The target was an archaeal exosome protein.

Target sequence: MGVHHVTWVCHGSAVSNLDIISDAMRWLSCDSGEIEISKITSHHGSDQFILKVKMGKSKKSIQSLVRLGEENLRYLIETIEDKLTEKNELHLRINLESLLAQNVTLSNTAGTPVVKGVIKFQVYPNQSARTVASEVLQSCLTDV

Starting binder sequence: NRELVRRARAAIGVALIRVEQAHSTVLEMRDEARGGDGEKERMAERMLERFEAIARRLNELDEQVLEWGAQ

Predicted complex (target, then binder):
């Protein structure tokens, strides 16, 4: 309930295996949505791909967030005040290499291949965004 | 078994990520070499072709892993 949607995005190139990446994103999203693949041309003239899945419902969003695992969820809860944006979003990056093996490792390293995530919280005017975000993340810890 | 297929596909996927990183760097090397006498640019283009061939072989192996698992 306090989550509006979760979005996962990954970039690929002309030499990427989009099926392997898509399968990793399906695992991460618990098959909660369709993987949308868009093609663009890079500044160097090569094909680039954007893979996206969005869970637009709270229940599906929570199911996907449980995949982050206990250690990552506790870390996000501990640091939520510093990470939560003015738009009530939490942005995160998941190491792609680890994700292919179904291991979720949060990444801060620029340039490393990642799956980018955005968690949009549903915060009503009488609520604290920090409290809503913390409660959503806490609820993911109880869904084993 | 499905776990072995998953492990093999994950390993192939990791190899492809590393090939992609190398390929992307060589694209930058090619662009840096433009404007010279052409030798470095042609060398970079040959390297791109070789990395692309490696990626095709890895994709073929991924298909074989899936085929094995479907039997």
């Amino acid at each position: 309930m306090g989550v509006h949607h979760v979005t996962w995005v990954c970039h690929g190139s002309a030499v990427s295996n989009l099926d392997i990446i898509s399968d990793a994103m399906r695992w991460l999203s618990c098959d909660s949505g369709e993987i949308e693949i868009s093609k663009i041309t890079s500044h160097h003239g090569s094909d680039q791909f954007i893979l996206k899945v969005k869970m637009g419902k709270s229940k599906k969003s929570i199911q996907s967030l449980v995949r982050l695992g206990e250690e990552n969820l506790r870390y996000l809860i501990e640091t939520i005040e510093d990470k939560l944006t003015e738009k009530n979003e939490l942005h995160l990056r998941i190491n792609l290499e680890s994700l292919l093996a179904q291991n979720v490792t949060l990444s801060n390293t620029a340039g490393t291949p990642v799956v980018k995530g955005v968690i949009k919280f549903q915060v009503y005017p009488n609520q604290s965004a920090r409290t809503v975000a913390s409660e959503v993340l806490q609820s993911c810890l109880t869904d084993v | 078994n499905r776990e072995l297929v998953r492990r093999a596909r994950a390993a192939i996927g990791v190899a492809l990520i590393r090939v992609e990183q190398a390929h992307s760097t060589v694209l930058e090397m090619r662009d840096e070499a433009r404007g010279g006498d052409g030798e470095k640019e042609r060398m970079a283009e040959r390297m791109l072709e070789r990395f692309e061939a490696i990626a095709r072989r890895l994709n073929e192996l991924d298909e074989q892993v899936l085929e094995w698992g479907a039997q």

All structures and effects on binding were computed with a model, and none was measured.

The first variant was R6→Y + R9→H, in binder helix 1, where R6 grazed target Q102 and R9 formed a salt bridge with target D23. In silico, its affinity fell far below that of the starting design, which remained the parent sequence. No reliable bound structure emerged. Histidine is shorter than arginine and mostly uncharged, so a broken salt bridge was plausible, although Y6 may have contributed.

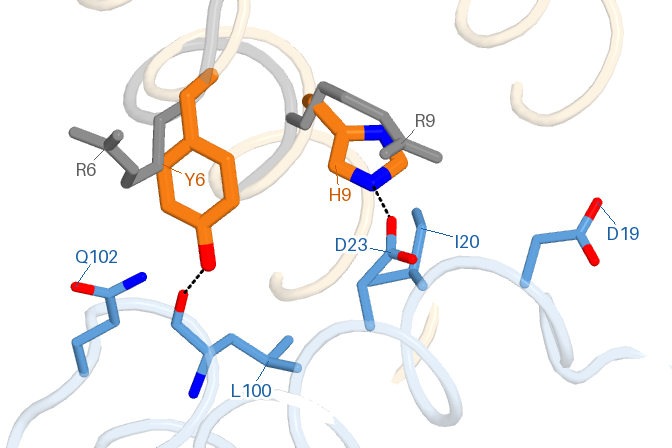
R6→Y and R9→H near target D23 and Q102, with old side chains gray, new ones orange and target residues blue. Dashes in these pictures mark polar contacts in a single prediction; a bond that most other predictions lack is treated as absent in the text.

In E20→V + A55→F, the original E20 (helix 1) hydrogen-bonded to target S13 and S16 and packed against S13 and V15, while A55 (helix 2) lay against target V15. The predicted verdict on binding was unfavorable, and the pair was dropped. Both new side chains touched only V15. The cost may have come from lost polar contacts or from crowding this target loop with phenylalanine.

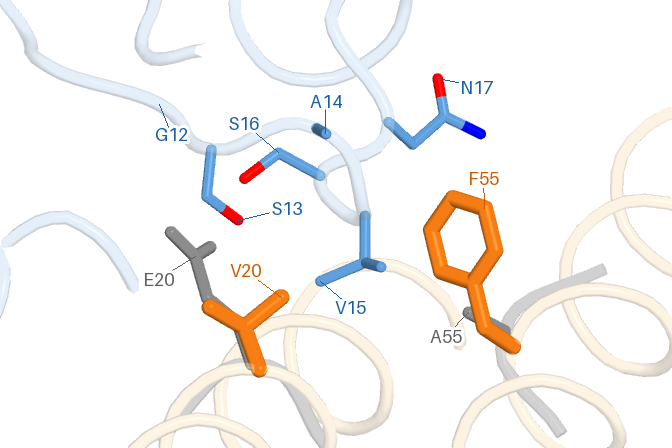
E20→V and A55→F beside target S13, V15 and S16.

G13→A + L16→F + R18→Y altered helix 1, where G13 lay lightly against target I20 and L100, L16 packed on target N17, and R18 paired with target E97. With these edits, the modelled interaction was severely undermined, and none was kept. The complex could not be placed with confidence. Every edit added bulk or a ring, suggesting a steric problem whose source was unresolved.

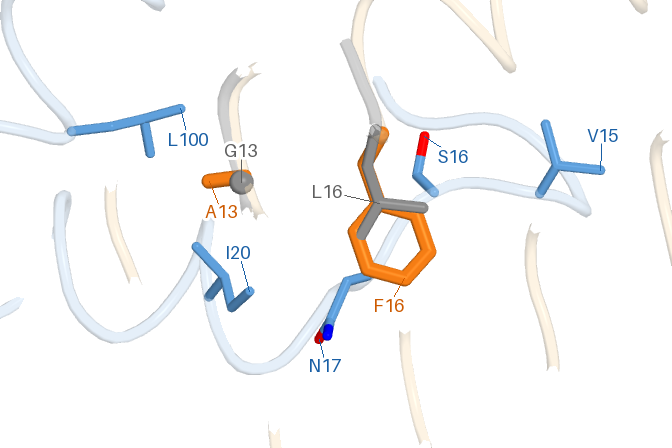
G13→A and L16→F near target N17, I20 and L100.

A10→S + L27→W changed two helix 1 residues: A10 rested on target L100 and A101, and L27 brushed target S46. Computed affinity declined relative to the parent sequence, which was retained. S10 hydrogen-bonded to the backbone of L100 and A101, while W27 only skimmed target H44. Burying a hydroxyl means stripping away its water, so the new bonds may not have compensated for the lost nonpolar packing.

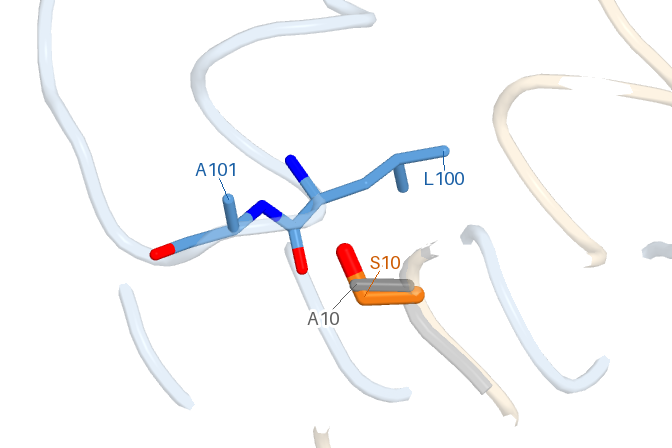
A10→S against target L100 and A101.

L16→N + R18→K replaced the helix 1 leucine on target N17 and the arginine paired with target E97. The predicted verdict was strongly favorable, and this variant became the parent sequence. N16 hydrogen-bonded to the backbone of target V15 and N17 and packed on target S16. K18 preserved the salt bridge, and binder E52 gained contact with V15. An amide can satisfy exposed loop backbone as leucine cannot, making N16 the likelier contributor, though it was not tested alone.

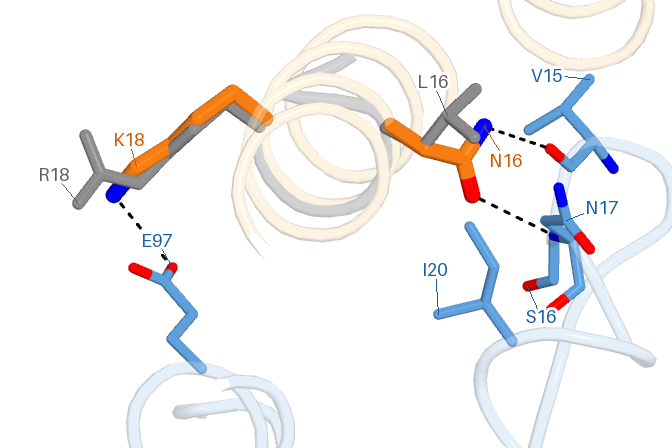
L16→N and R18→K with target V15, S16, N17 and E97.

I12→F + E20→M + E28→S also lay in helix 1. I12 and E28 made marginal contact with target I20 and H44, respectively, and E20 hydrogen-bonded to target S13 and S16. The modelled interaction was essentially undisturbed, and the edits were not adopted. F12 and S28 stayed peripheral, while M20 packed against target S13, V15 and P113. Methionine's long, flexible chain may have made up in packing what was lost in hydrogen bonding.

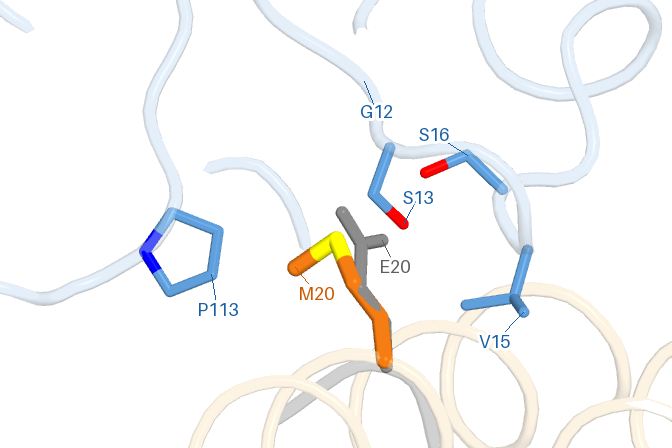
E20→M among target S13, V15, S16 and P113.

K18→I + N59→Q replaced the helix 1 partner of target E97 and a helix 2 residue hydrogen-bonded to target N17. In silico, affinity was on par with the parent sequence, which stayed in place. I18 had no stable target contact, Q59 only grazed N17, and binder N16 and E20 lost some backbone hydrogen bonds. The salt bridge to E97 thus appeared dispensable here, as solvent-exposed charge pairs often are.

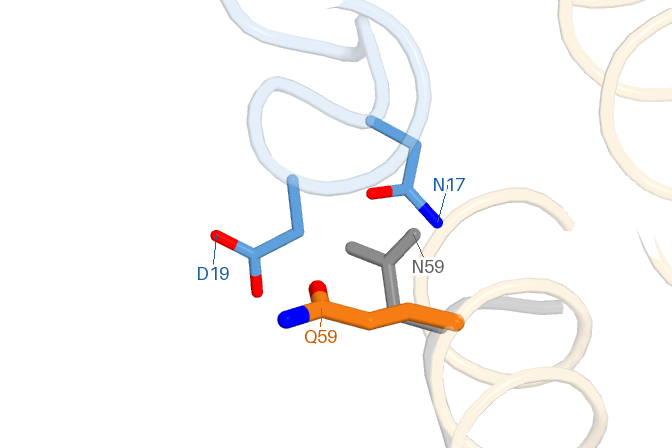
N59→Q near target N17 and D19.

R30→L + D31→N fell late in helix 1, where R30 hydrogen-bonded to the backbone of target H44 and D31 also bonded to that histidine. The computed verdict was neutral, and neither edit was kept. Both new residues lost steady contact with the target, and binder L27 no longer packed on H44. This edge of the interface seemed to contribute little.

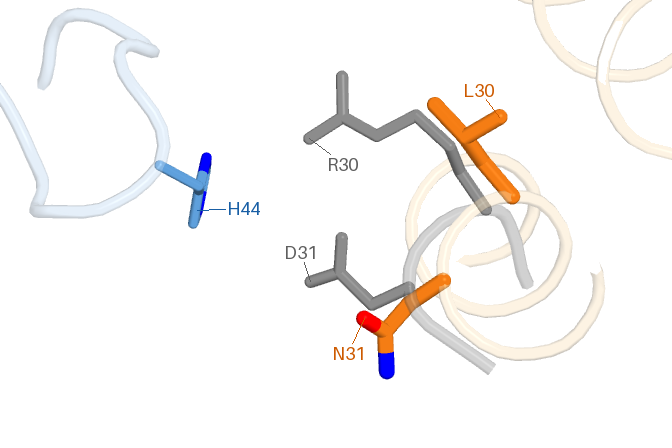
R30→L and D31→N beside target H44.

R6→K + G13→V changed the helix 1 arginine resting on target Q102 and the glycine facing target I20 and L100. The predicted interaction was badly weakened, and the variant was discarded. No dependable binding pose was found. Since lysine preserved the charge, suspicion fell mainly on the branched valine, which probably needed more room than glycine had left.

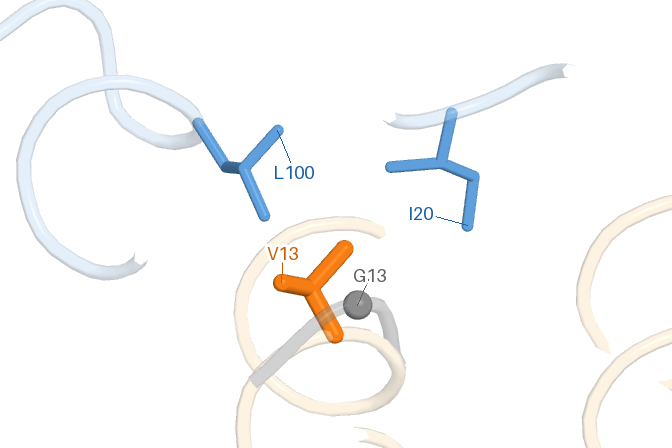
G13→V facing target I20 and L100.

V26→A + G38→P involved residues of helices 1 and 2, respectively, neither in steady contact with the target. Computed affinity improved over the parent sequence, and both edits were carried forward. The new residues also stayed off the target, so contacts did not explain the gain. Alanine favors helices and proline can stiffen a helix's first turn, which may have steadied the binder's fold.

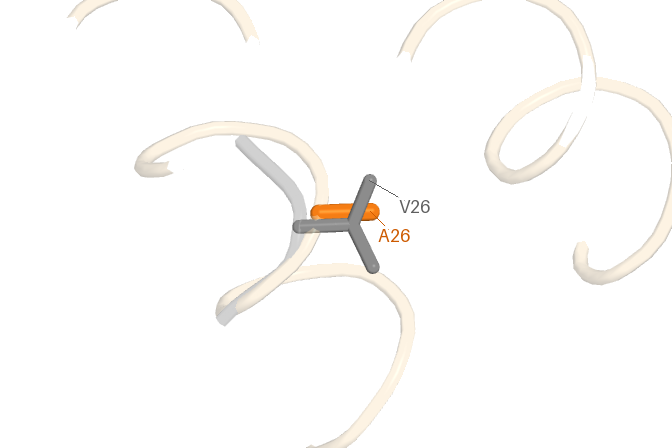
V26→A, with no target residue close enough to be drawn.

In A15→T + N59→S + Q64→L, only N59 (helix 2) had a steady target contact, its hydrogen bond to N17; A15 (helix 1) and Q64 (helix 2) had none. The predicted verdict was neutral, leaving the parent sequence unchanged. S59 barely reached N17, and T15 and L64 remained unengaged. Binder N16 and E20 lost some backbone bonds, perhaps offset by new packing of binder I12 on target I20 and of E20 on target S16.

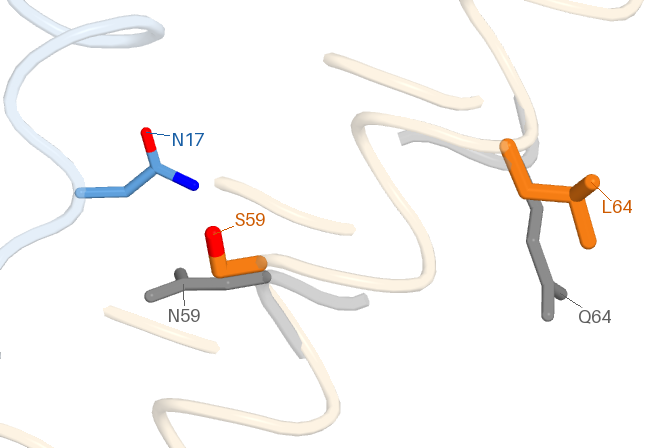
N59→S and Q64→L, with target N17.

K18→W + L27→E + D31→R, all in helix 1, replaced the lysine paired with target E97 and two residues lying on target H44, of which D31 also hydrogen-bonded to it. The modelled interaction was undermined, and the edits were set aside. W18 skimmed E97, E27 hydrogen-bonded to target S46, and R31 had no stable partner. Binder A10 also lost its packing on target L100 and A101. Because the E97 and H44 contacts had proved expendable earlier, a shift of the helix may have mattered more.

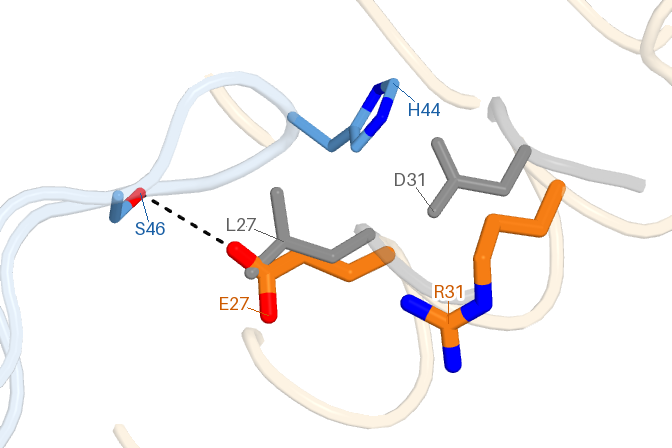
L27→E and D31→R near target H44 and S46.

R6→Q + K18→N removed two positive charges from helix 1, where R6 lightly touched target Q102 and K18 paired with target E97. In silico, affinity declined, and the parent sequence was retained. Q6 hydrogen-bonded to the backbone of target L100 and packed on Q102, whereas N18 hardly reached E97. Isoleucine had been tolerated at position 18, so the lost salt bridge alone was an unlikely cause. Asparagine's poor helix propensity or the loss of R6 may have counted.

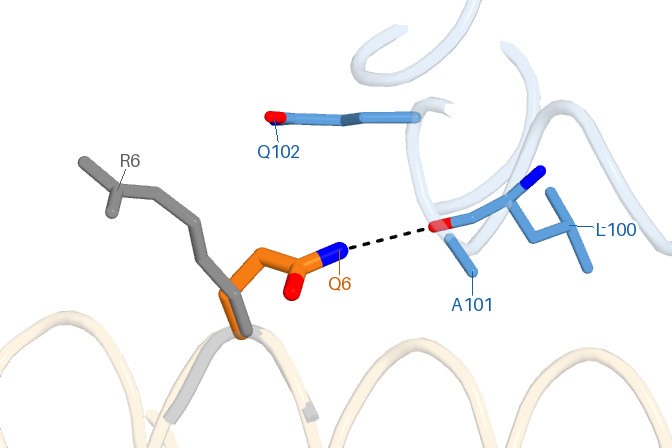
R6→Q near target L100, A101 and Q102.

R9→Y + I17→L changed the helix 1 residues that formed the salt bridge with target D23 and packed on target L96, E97 and P113, respectively. The computed verdict was strongly unfavorable, and the pair was rejected. Y9 packed on target I20 and D23 and hydrogen-bonded to the latter, while L17 exchanged P113 for target L100. Since leucine preserved nonpolar packing, the likelier explanation was that a neutral hydroxyl substituted poorly for arginine's charge.

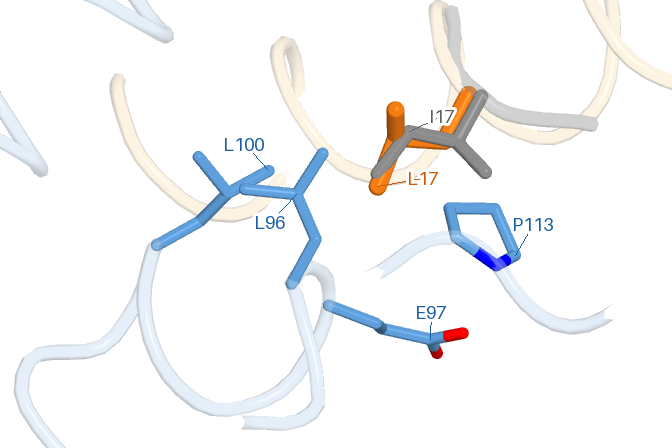
I17→L among target L96, E97, L100 and P113.

A10→L + G13→Y enlarged two small helix 1 residues, the alanine on target L100 and A101 and the glycine close to target I20 and L100. The predicted interaction was greatly impaired, and neither edit was kept. The model gave no trustworthy complex. Large side chains on adjacent turns probably held the helix away from the target surface.

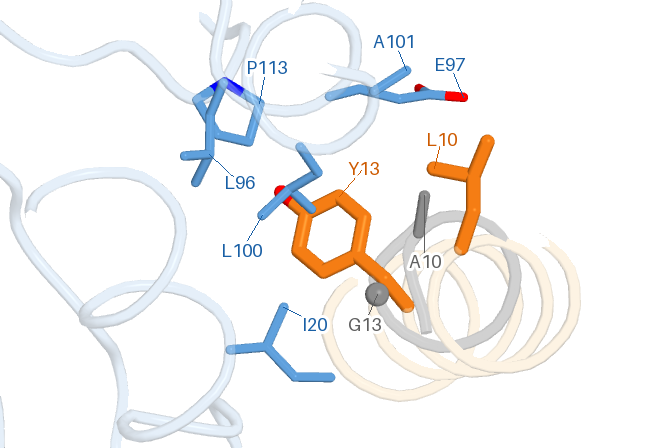
A10→L and G13→Y near target I20, L100 and A101.

N16→A + A55→I replaced the helix 1 asparagine bonded to the backbone of target V15 and N17, and the helix 2 alanine on V15. Computed affinity fell far below that of the parent sequence, which was retained. A16 had no lasting contact, I55 still packed on V15, and binder L27 and R30 disengaged from target H44. The result fitted an anchoring role for N16, although extra bulk at position 55, as in the earlier phenylalanine variant, could also have hurt.

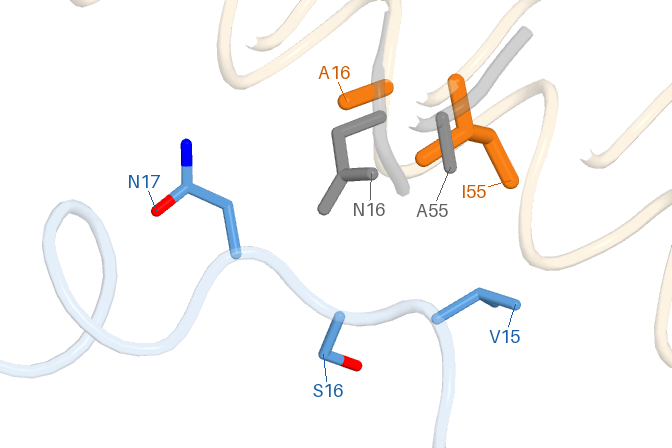
N16→A and A55→I beside target V15, S16 and N17.

G13→A + L27→R altered the helix 1 glycine near target I20 and L100 and the leucine on target H44. The predicted verdict was markedly unfavorable, and the variant was dropped. A13 packed on I20 and L100, while R27 only brushed target S46. Binder A10 lost L100, and R30 and D31 lost their hydrogen bonds to H44. Even a methyl group may have wedged the helix outward, though the effect of R27 could not be separated.

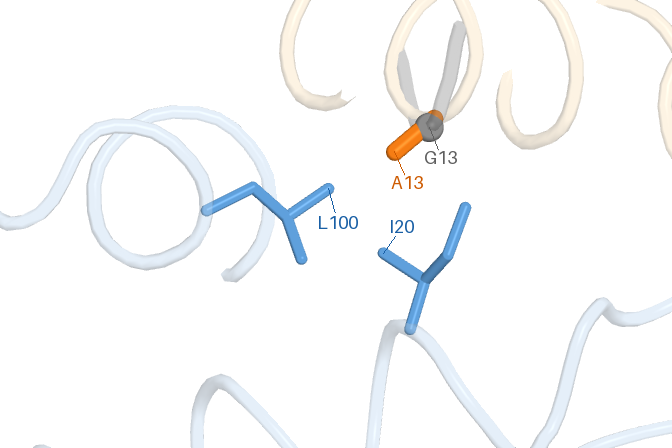
G13→A against target I20 and L100.

I17→L + S24→L + N59→S changed I17 (helix 1), which packed on target L96, E97 and P113, S24 (helix 1), which had no steady contact, and N59 (helix 2), which bonded to target N17. The modelled interaction was reinforced, and all the edits were kept. L17 packed on L96, E97 and target L100, L24 grazed target H44, and S59 barely met N17. Binder I12 and E20 gained packing on target I20 and S16, respectively, while N16 lost its bond to N17. Added nonpolar contact may have helped, but no single edit could be credited. The tolerance of L17 here pointed to R9→Y as the earlier liability.

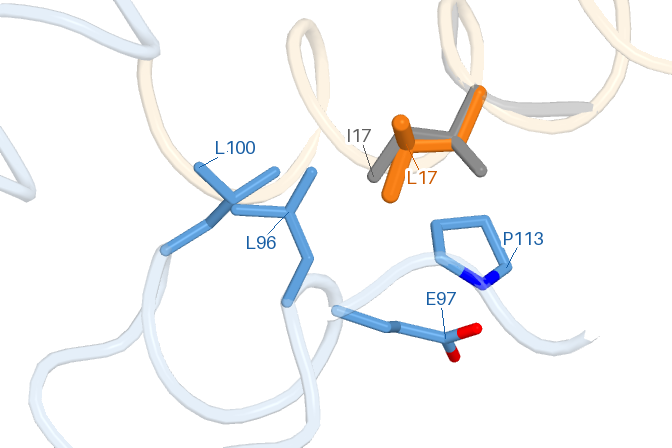
I17→L with target L96, E97, L100 and P113.

This last variant was the best overall, with a confidently modelled interface and predicted binding far better than at the start. It carried L16→N + I17→L + R18→K + S24→L + V26→A + G38→P + N59→S.

Final binder sequence: NRELVRRARAAIGVANLKVEQAHLTALEMRDEARGGDPEKERMAERMLERFEAIARRLSELDEQVLEWGAQ

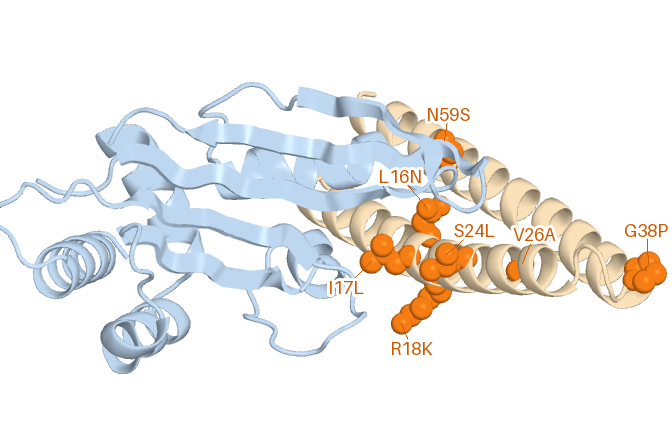
The final complex, with the target pale blue, the binder pale orange and side chains that differ from the start as orange spheres.

The predictions favored a binder whose first helix lay close against the target, with glycine at position 13 facing target I20 and L100, alanine at 10 on target A101, and an aliphatic residue at 17 on target L96, E97 and L100. The preferred polar anchors were arginine at 9 for target D23 and asparagine at 16 for the backbone around target V15. That loop was also covered by alanine at 55 and a long side chain, glutamate or methionine, at 20. The salt bridge from position 18 and the hydrogen bonds from 30, 31 and 59 appeared optional. Because edits always came in groups, these assignments remained inferences, but the predictions consistently disfavored variants that enlarged binder positions 10, 13 or 55, or replaced R6, R9 or L27.